Q: What is the target, and what is the starting binder?
Target, an SH3 domain-containing protein from Actinomadura: MKTWQTAALAVPLITFSMLAPAQAEASQTARPRPVHTCRWNVIRVHDHHVLRVRTGPGRRFRVVGHLRHDARRVPGDCRKSRHGWVYLHRPKGWADGHFLRKVR
Starting binder, a nanobody: QVQLQESGGGSVQAGGSLRLSCVASGSTKNIFMMDWYRQAPGKQRELVAGIFYYGQTRYGDFVKGRFTISRDNAKNTVYLQMDSLKPEDTAVYYCAAIQGTDDDTAPIYWGHGTQVTVSS

Predicted starting complex, target first:
Amino acid sequence: MKTWQTAALAVPLITFSMLAPAQAEASQTARPRPVHTCRWNVIRVHDHHVLRVRTGPGRRFRVVGHLRHDARRVPGDCRKSRHGWVYLHRPKGWADGHFLRKVR
Amino acid sequence: QVQLQESGGGSVQAGGSLRLSCVASGSTKNIFMMDWYRQAPGKQRELVAGIFYYGQTRYGDFVKGRFTISRDNAKNTVYLQMDSLKPEDTAVYYCAAIQGTDDDTAPIYWGHGTQVTVSS
Repeated sequence: MKTWQTAALAVPLITFSMLAPAQAEASQTARPRPVHTCRWNVIRVHDHHVLRVRTGPGRRFRVVGHLRHDARRVPGDCRKSRHGWVYLHRPKGWADGHFLRKVR
Repeated sequence: QVQLQESGGGSVQAGGSLRLSCVASGSTKNIFMMDWYRQAPGKQRELVAGIFYYGQTRYGDFVKGRFTISRDNAKNTVYLQMDSLKPEDTAVYYCAAIQGTDDDTAPIYWGHGTQVTVSS
């Protein structure tokens, strides 16, 4: 995403509102510092369900992906947000940490 | 409940193309996203491509522009055009549908899979 990354210059007010995430990519330039990566297992998700992955840390943020109920060793940030959400690296996005367990 | 039927699999030489189809039936009104996954022997099932109900698409990193997902809403059908196929694309390809919900999790339904074999 992040392609996060394009378009429009004309920035209608709402575009802000868009969240650009920032995204993408670009707003963070050459960060020399590597991101710490941890591995997470999906837990507490019913076997006929998936865990949702969103554009931000909260249920109000748009869904952009999902994880299988039995997904293991999913790469993500090592720290949870203030609201208990984890930023995942593949797929990129946020998932509720109540359904994730950090593993080695 | 949602039922999914894949078709279009088969054998092809490296560099070739295949087009997979997935027809959804049953309770299809609130499908949020339809995906293609694949699973090779001894490997975990992995996302290939997905298309949201509003038309936006997503691809696994390994696709690198070689595959294209599309949808025909009138036929409740999702397609996966696969070009520049490589032997490592050999796998069973599964269609999946994820129903919409406001919860942290959502129901997912799977098709039976269709085999794709790419020979050297």

A: The target may be shown as only one domain of the protein; SH3 domains are small, strand-rich folds that often bind proline-rich peptides. Residue numbers simply count along each chain, not by an antibody scheme. The structures are modelled, and every verdict on binding comes from a computed judgement of the interface, not from a measurement.

Q: What does the target's site look like?

A: It is rich in positive charge and histidine. Strands supply H49, V50, L51, R52, R54, V64, G65, H66, W85 and D96, and loops supply V45, H48, R59, R62, V63, R68, R90 and F99. So there are greasy patches around the valines, many arginines, and one acidic spot at D96. The binder's CDR3 lies along the strand from H48 to R54, while its CDR2 covers V64 and R62.

Q: Start with T28V in CDR1. T28 has no steady contact with the target. Does the binder attach better after this replacement?

A: No, about as before, by prediction, so the starting design stays the best design so far. V28 touches nothing steadily either, which probably explains the tie. Elsewhere, the side chain of the binder's Y54 gains a hydrogen bond to the backbone of the target's V63.

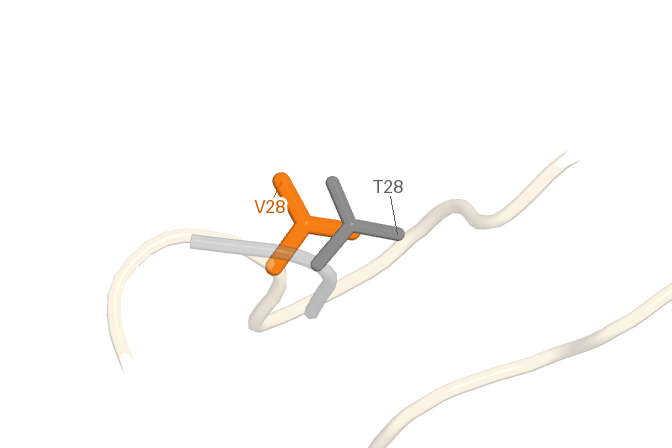
Close-up of T28V, old side chain gray and new one orange, with no target residue close enough to be drawn in blue. Throughout, dashed lines are the polar contacts of just the one model drawn; some don't hold up in repeat predictions, and the text doesn't count them.

Q: Next, Q56W + R58Q + T101W. In CDR2, Q56 hydrogen-bonds to the target's R62, and R58's side chain bonds to the backbone of V64. In CDR3, T101's backbone bonds to R52. Would this mutant outcompete the best design so far?

A: Plausibly it would lose; binding is predicted to be weaker, and the mutant is dropped. W56 and Q58 only graze V64, and W101 only grazes R52 and R54. Y54, G100 and D103 pick up new hydrogen bonds, but these don't seem to make up for the three that go. Since the replacements came together, none can be singled out.

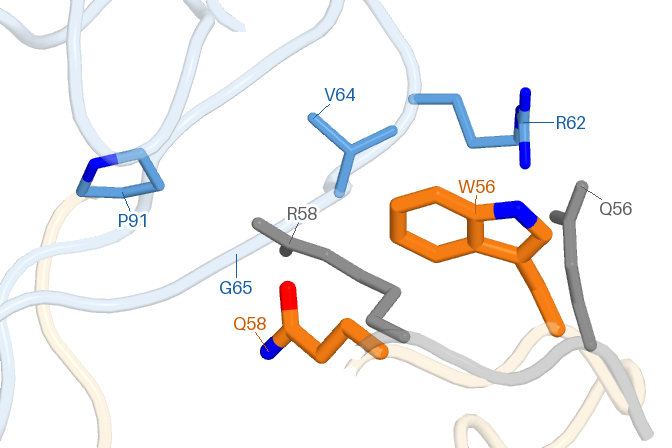
Close-up of Q56W and R58Q, with the target's R62, V64, G65 and P91.

Q: Real talk, is D35H bad news for binding? D35 sits at the end of CDR1 and has no steady contact with the target.

A: Yes, binding is predicted to suffer, and D35 stays. H35 makes no steady contact either, and the one change nearby is that the binder's R45 no longer sits close to the like-charged R68, which should not hurt. The contacts don't explain this result.

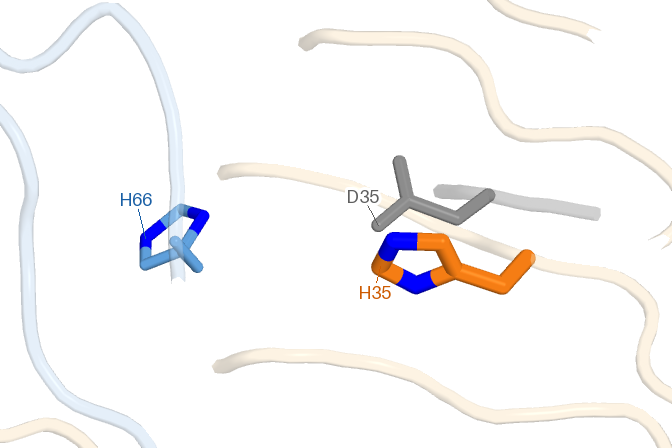
Close-up of D35H, with the target's H66.

Q: What about I108M? At the end of CDR3, I108 packs on the target's H49 and V50, and its backbone pairs with that of H48. Does the binder attach better afterwards?

A: No, less well, according to the prediction, so I108 is kept. M108 holds the backbone pairing and the contact with V50 but loses H49. The likely reason is that a long, floppy side chain fills this greasy spot less firmly than a compact isoleucine.

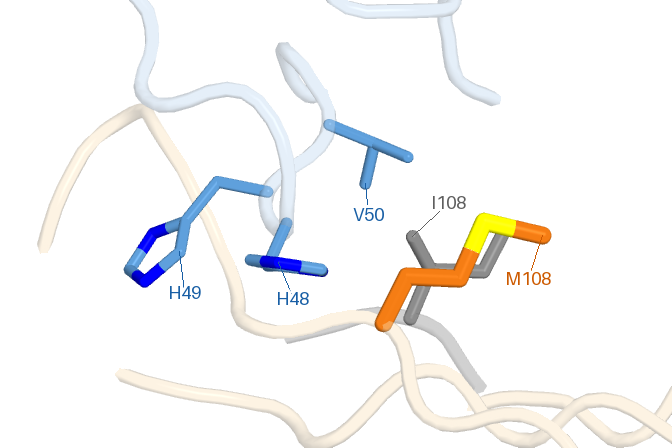
Close-up of I108M, with the target's H48, H49 and V50.

Q: F52 in CDR2 packs on the target's V64. Would F52W, with a larger aromatic ring, outcompete the best design so far?

A: Plausibly not; it is predicted to lose, and F52 remains. The model can't place W52 with any confidence, so its contacts are unknown. The extra bulk may simply not suit the space beside V64.

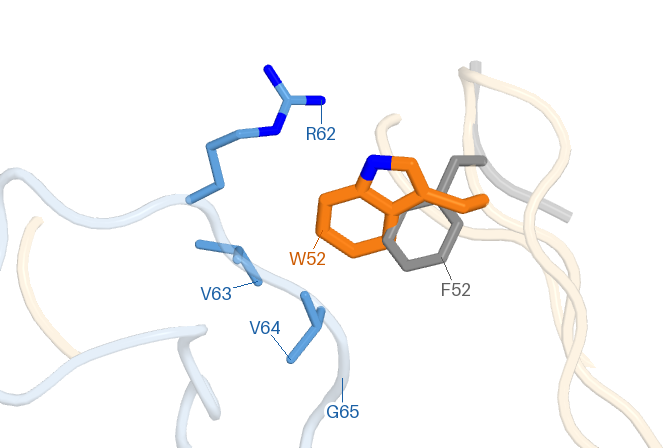
Close-up of F52W, with the target's R62, V63, V64 and G65.

Q: Real talk, is A106E bad news? A106 is in the middle of CDR3, and its backbone pairs with that of the target's V50.

A: Yes, very bad news: predicted binding falls sharply, and the mutant is dropped. The position of E106 is uncertain, so the backbone pairing can't be relied on. A large, charged side chain is probably hard to fit where a small alanine lies against the strand.

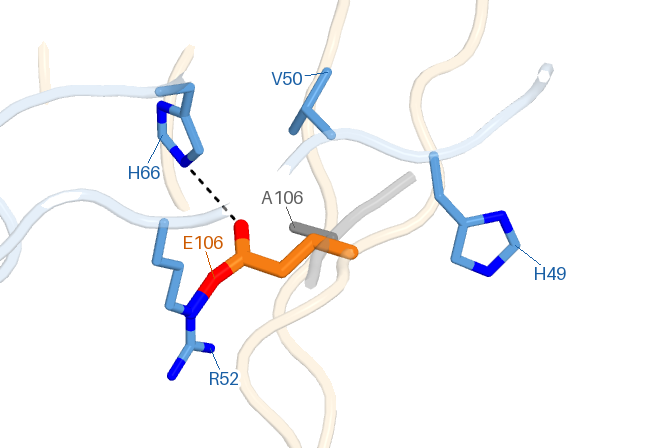
Close-up of A106E, with the target's H49, V50, R52 and H66.

Q: Back to D35, which touches nothing steadily. Does D35R help the binder attach?

A: No, it is expected to attach less well, and D35 stays again. R35 has no reliable placement, so the contacts are silent. Both H35 and R35 remove a negative charge facing a target rich in positive charge, which may be part of the cost.

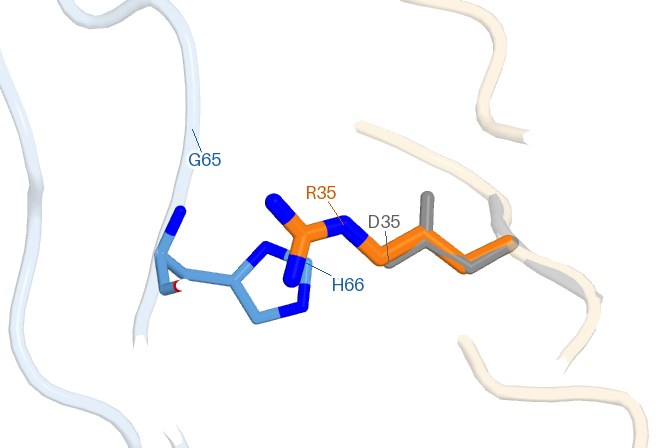
Close-up of D35R, the variant laid onto the earlier design's pose, with the target's G65 and H66.

Q: Now R58D alone. R58's side chain hydrogen-bonds to the backbone of the target's V64. Would this mutant outcompete the best design so far?

A: Plausibly it would lose; the prediction is weaker binding, and R58 is kept. D58 can't be placed reliably. The shorter, charged side chain probably fails to replace the old bond and gains nothing from a greasy valine.

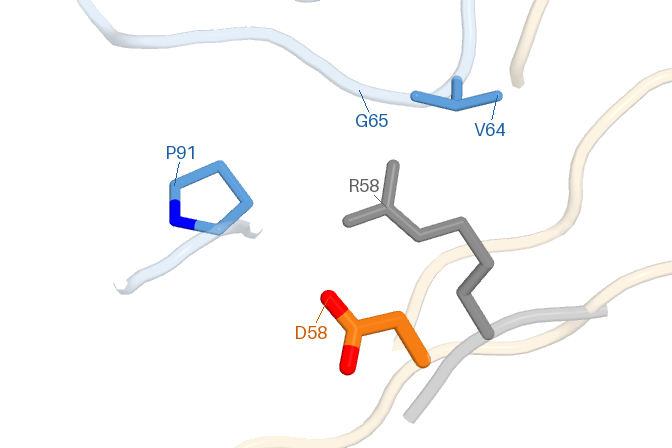
Close-up of R58D, with the target's V64, G65 and P91.

Q: Real talk, is A106H bad news, given that A106 pairs backbone to backbone with V50?

A: Yes, predicted binding drops by a large margin, and A106 stays. H106, like E106, has no dependable position. Histidine is less charged than glutamate but still much bigger than alanine, so size looks like the shared problem.

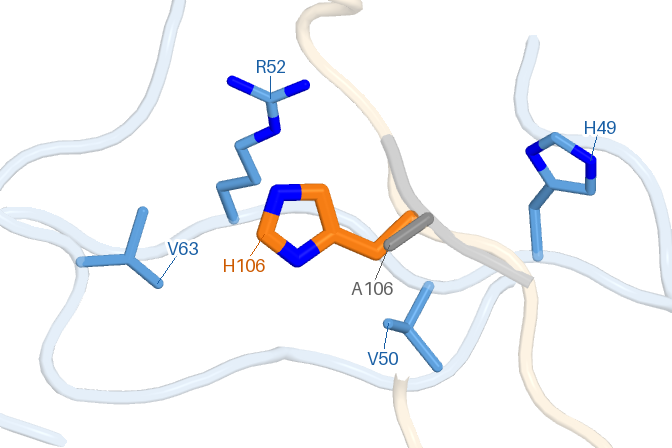
Close-up of A106H, with the target's H49, V50, R52 and V63.

Q: F52Y is a gentler change, adding one hydroxyl to the ring that packs on V64. Does the binder attach better?

A: No, less well, by prediction, and F52 holds its place. Y52 still packs on V64 and even gains a hydrogen bond to that residue's backbone. The added polar group may cost more in this greasy spot than the bond returns.

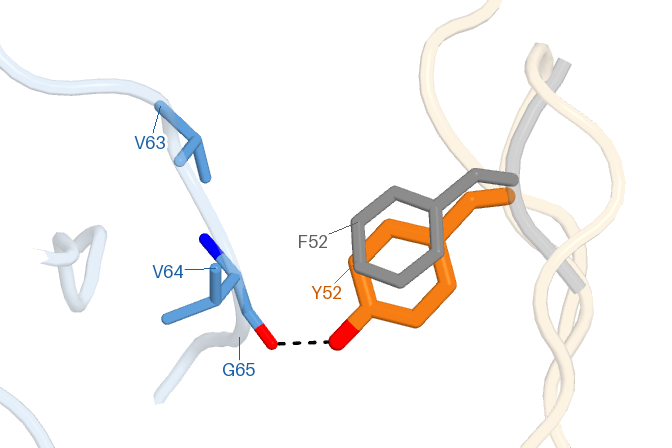
Close-up of F52Y, with the target's V63, V64 and G65.

Q: D103 in CDR3 uses its backbone to hydrogen-bond to the target's R54. Would D103G outcompete the best design so far?

A: Yes, plausibly it would; binding is predicted to improve, and D103G is carried forward. The backbone of G103 now bonds to both R52 and R54, while G100 takes over a backbone bond to R52 that T101 gives up. Glycine's flexibility may let the loop settle better, and the aspartate's side chain was making no listed contact.

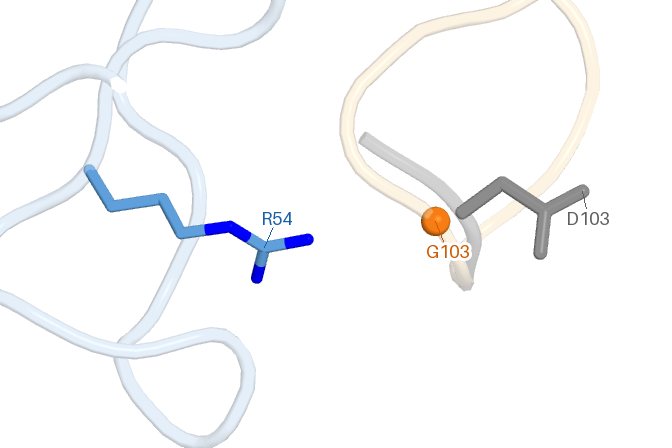
Close-up of D103G, with the target's R54.

Q: On that new best design, real talk, is F52E bad news? F52 still packs on V64.

A: Yes, binding is predicted to suffer, and F52 stays. E52 forms a salt bridge with the target's R62 but loses the packing on V64. Here the greasy contact seems worth more than the charge pair.

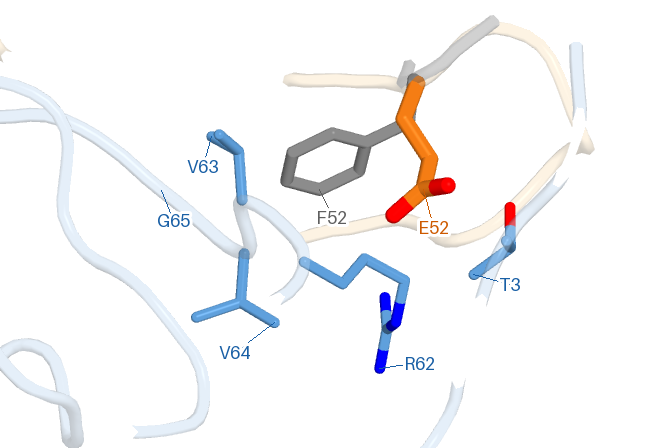
Close-up of F52E, with the target's T3, R62, V63, V64 and G65.

Q: And R58I? In the best design so far, R58 no longer has a steady contact with the target. Does the binder attach better after this replacement?

A: Yes, better, by prediction, and R58I is carried forward. I58 touches V64 only lightly, so the evidence is thin, but a greasy side chain suits a valine neighbour better than a charged one does.

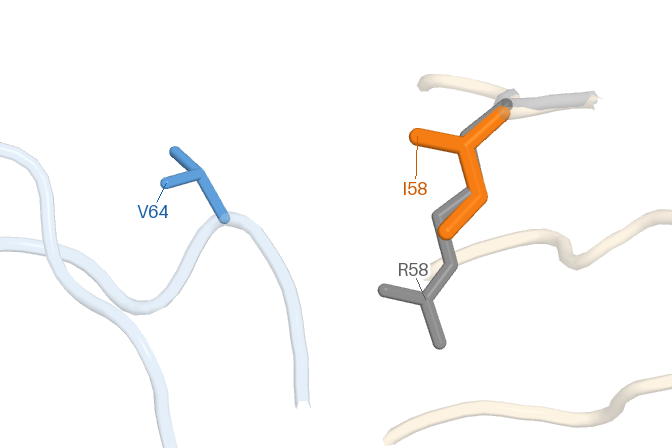
Close-up of R58I, the old binder laid onto the new pose, with the target's V64.

Q: A106 still pairs with V50 through its backbone. Would A106Y outcompete the best design so far?

A: Plausibly not; it is predicted to lose heavily, and A106 is kept. Y106 preserves the pairing and packs on R52 and V63. But G103 loses its bond to R54, and D104 loses both its backbone pairing with R52 and its packing on R59. The bulky ring probably pushes the loop out of place.

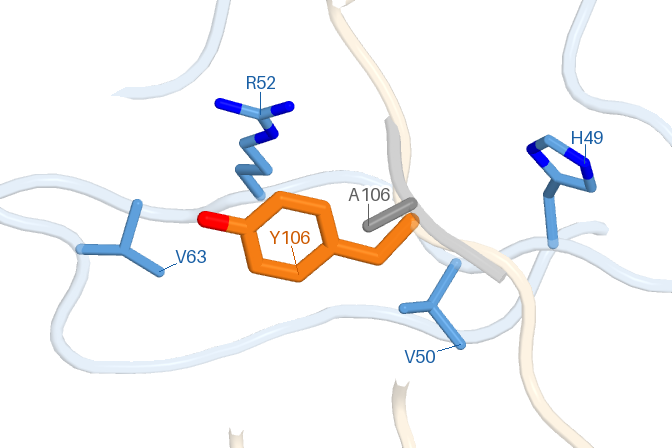
Close-up of A106Y, with the target's H49, V50, R52 and V63.

Q: Real talk, is D104G + A106S + P107M bad news? D104 pairs with R52's backbone, forms a salt bridge with R59, packs on R59, D96 and F99, and sits close to the like-charged D96. A106 pairs with V50, and P107 packs on H49.

A: Yes, a large predicted loss, and the mutant is dropped. G104 keeps only the backbone pairing. S106 keeps its own and adds a hydrogen bond to R52, and M107 packs on H48 and H49. The lost side chain at 104 is a natural suspect, but the three replacements can't be separated.

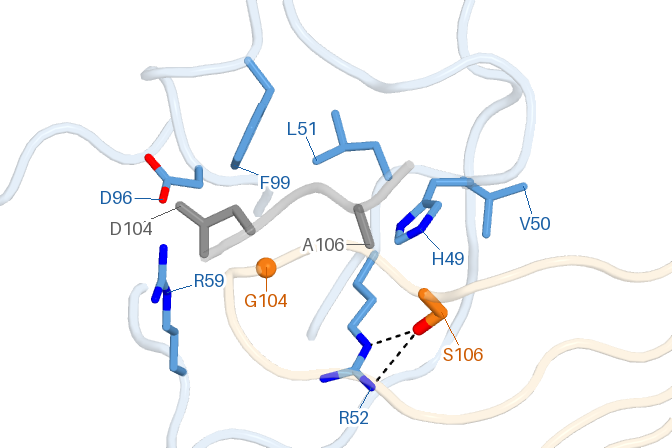
Close-up of D104G and A106S, with the target's H49, V50, L51, R52, R59, D96 and F99.

Q: Then F32E + Q56L + D104Y. F32 packs on V63, Q56 hydrogen-bonds to R62, and D104 has the contacts just described. Does the binder attach better?

A: Yes, better, by prediction, and all three are carried forward. E32 forms a salt bridge with R52, hydrogen-bonds to H66 and packs on V63 and H66. Y104 keeps the backbone pairing and packs on R59, W85, D96 and F99. L56 has no steady contact, and Y54 loses a bond to R62. The pose shifts too, so credit can't be divided, though E32's charge suits R52 and Y104 no longer puts a negative charge beside D96.

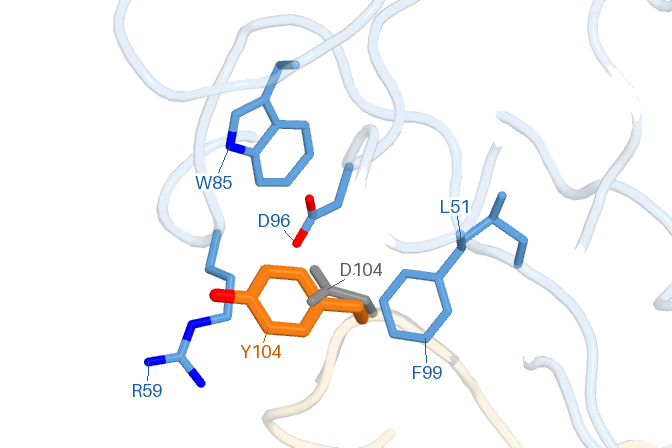
Close-up of D104Y, with the target's L51, R59, W85, D96 and F99.

Q: M33 in CDR1 packs on the target's H66. Would M33E outcompete the best design so far?

A: Yes, plausibly it would; binding is predicted to improve, and M33E is carried forward. E33 hydrogen-bonds to H66, a polar partner that suits it better than methionine. The pose shifts again, with Y37 now packing on R68 and L56 on V64, so part of the gain may be indirect.

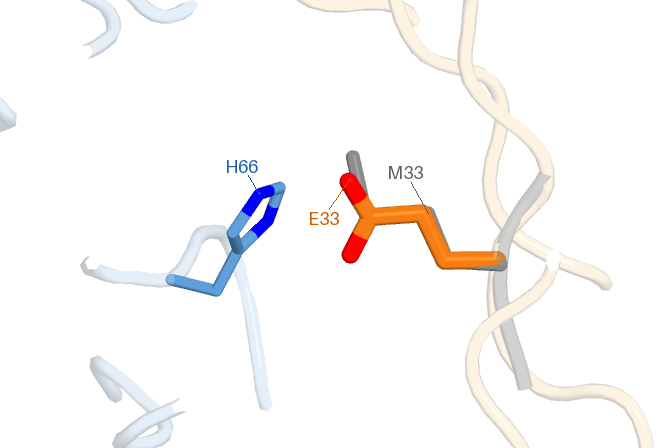
Close-up of M33E, the old binder laid onto the new pose, with the target's H66.

Q: Which design is the best overall, then?

A: It is the one with M33E, which also holds D103G, R58I, F32E, Q56L and D104Y. It is predicted to bind far better than the starting design, with a confidently modelled interface, though whether it really binds is unknown.
Best design: QVQLQESGGGSVQAGGSLRLSCVASGSTKNIEEMDWYRQAPGKQRELVAGIFYYGLTIYGDFVKGRFTISRDNAKNTVYLQMDSLKPEDTAVYYCAAIQGTDGYTAPIYWGHGTQVTVSS

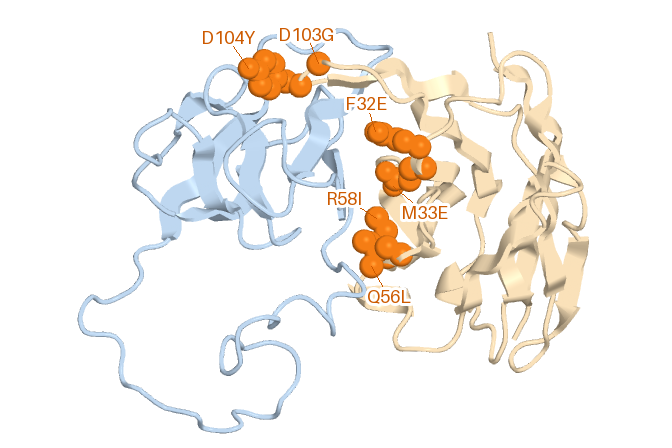
The whole final complex, target pale blue and binder pale orange, with the side chains that differ from the start as orange spheres.

Q: What does this target want from a binder?

A: The predictions favor a CDR3 that lies flat along the target's strand. Position 106 should stay small: glutamate, histidine and tyrosine all cost a great deal, and serine was tried only alongside other changes. Glycine suits 103, and isoleucine at 108 does better than methionine. At 104, an aromatic side chain that reaches R59, W85 and F99 looks favorable, though tyrosine arrived there with two other replacements.

In CDR2, the predictions favor a greasy surface against V63 and V64. Phenylalanine at 52 beats tryptophan, tyrosine and glutamate, and isoleucine at 58 beats arginine, whereas aspartate there did worse than arginine. Leucine at 56 fits the same pattern, but was never tested alone.

In CDR1, acidic side chains seem to suit the target's R52 and H66. Glutamate at 33 has support of its own, while glutamate at 32 came as part of a group. Aspartate at 35 is best left alone, for reasons the contacts don't show. What to avoid is bulk at 106 and charge at 52, even where a new bond or salt bridge seems to offer something in return.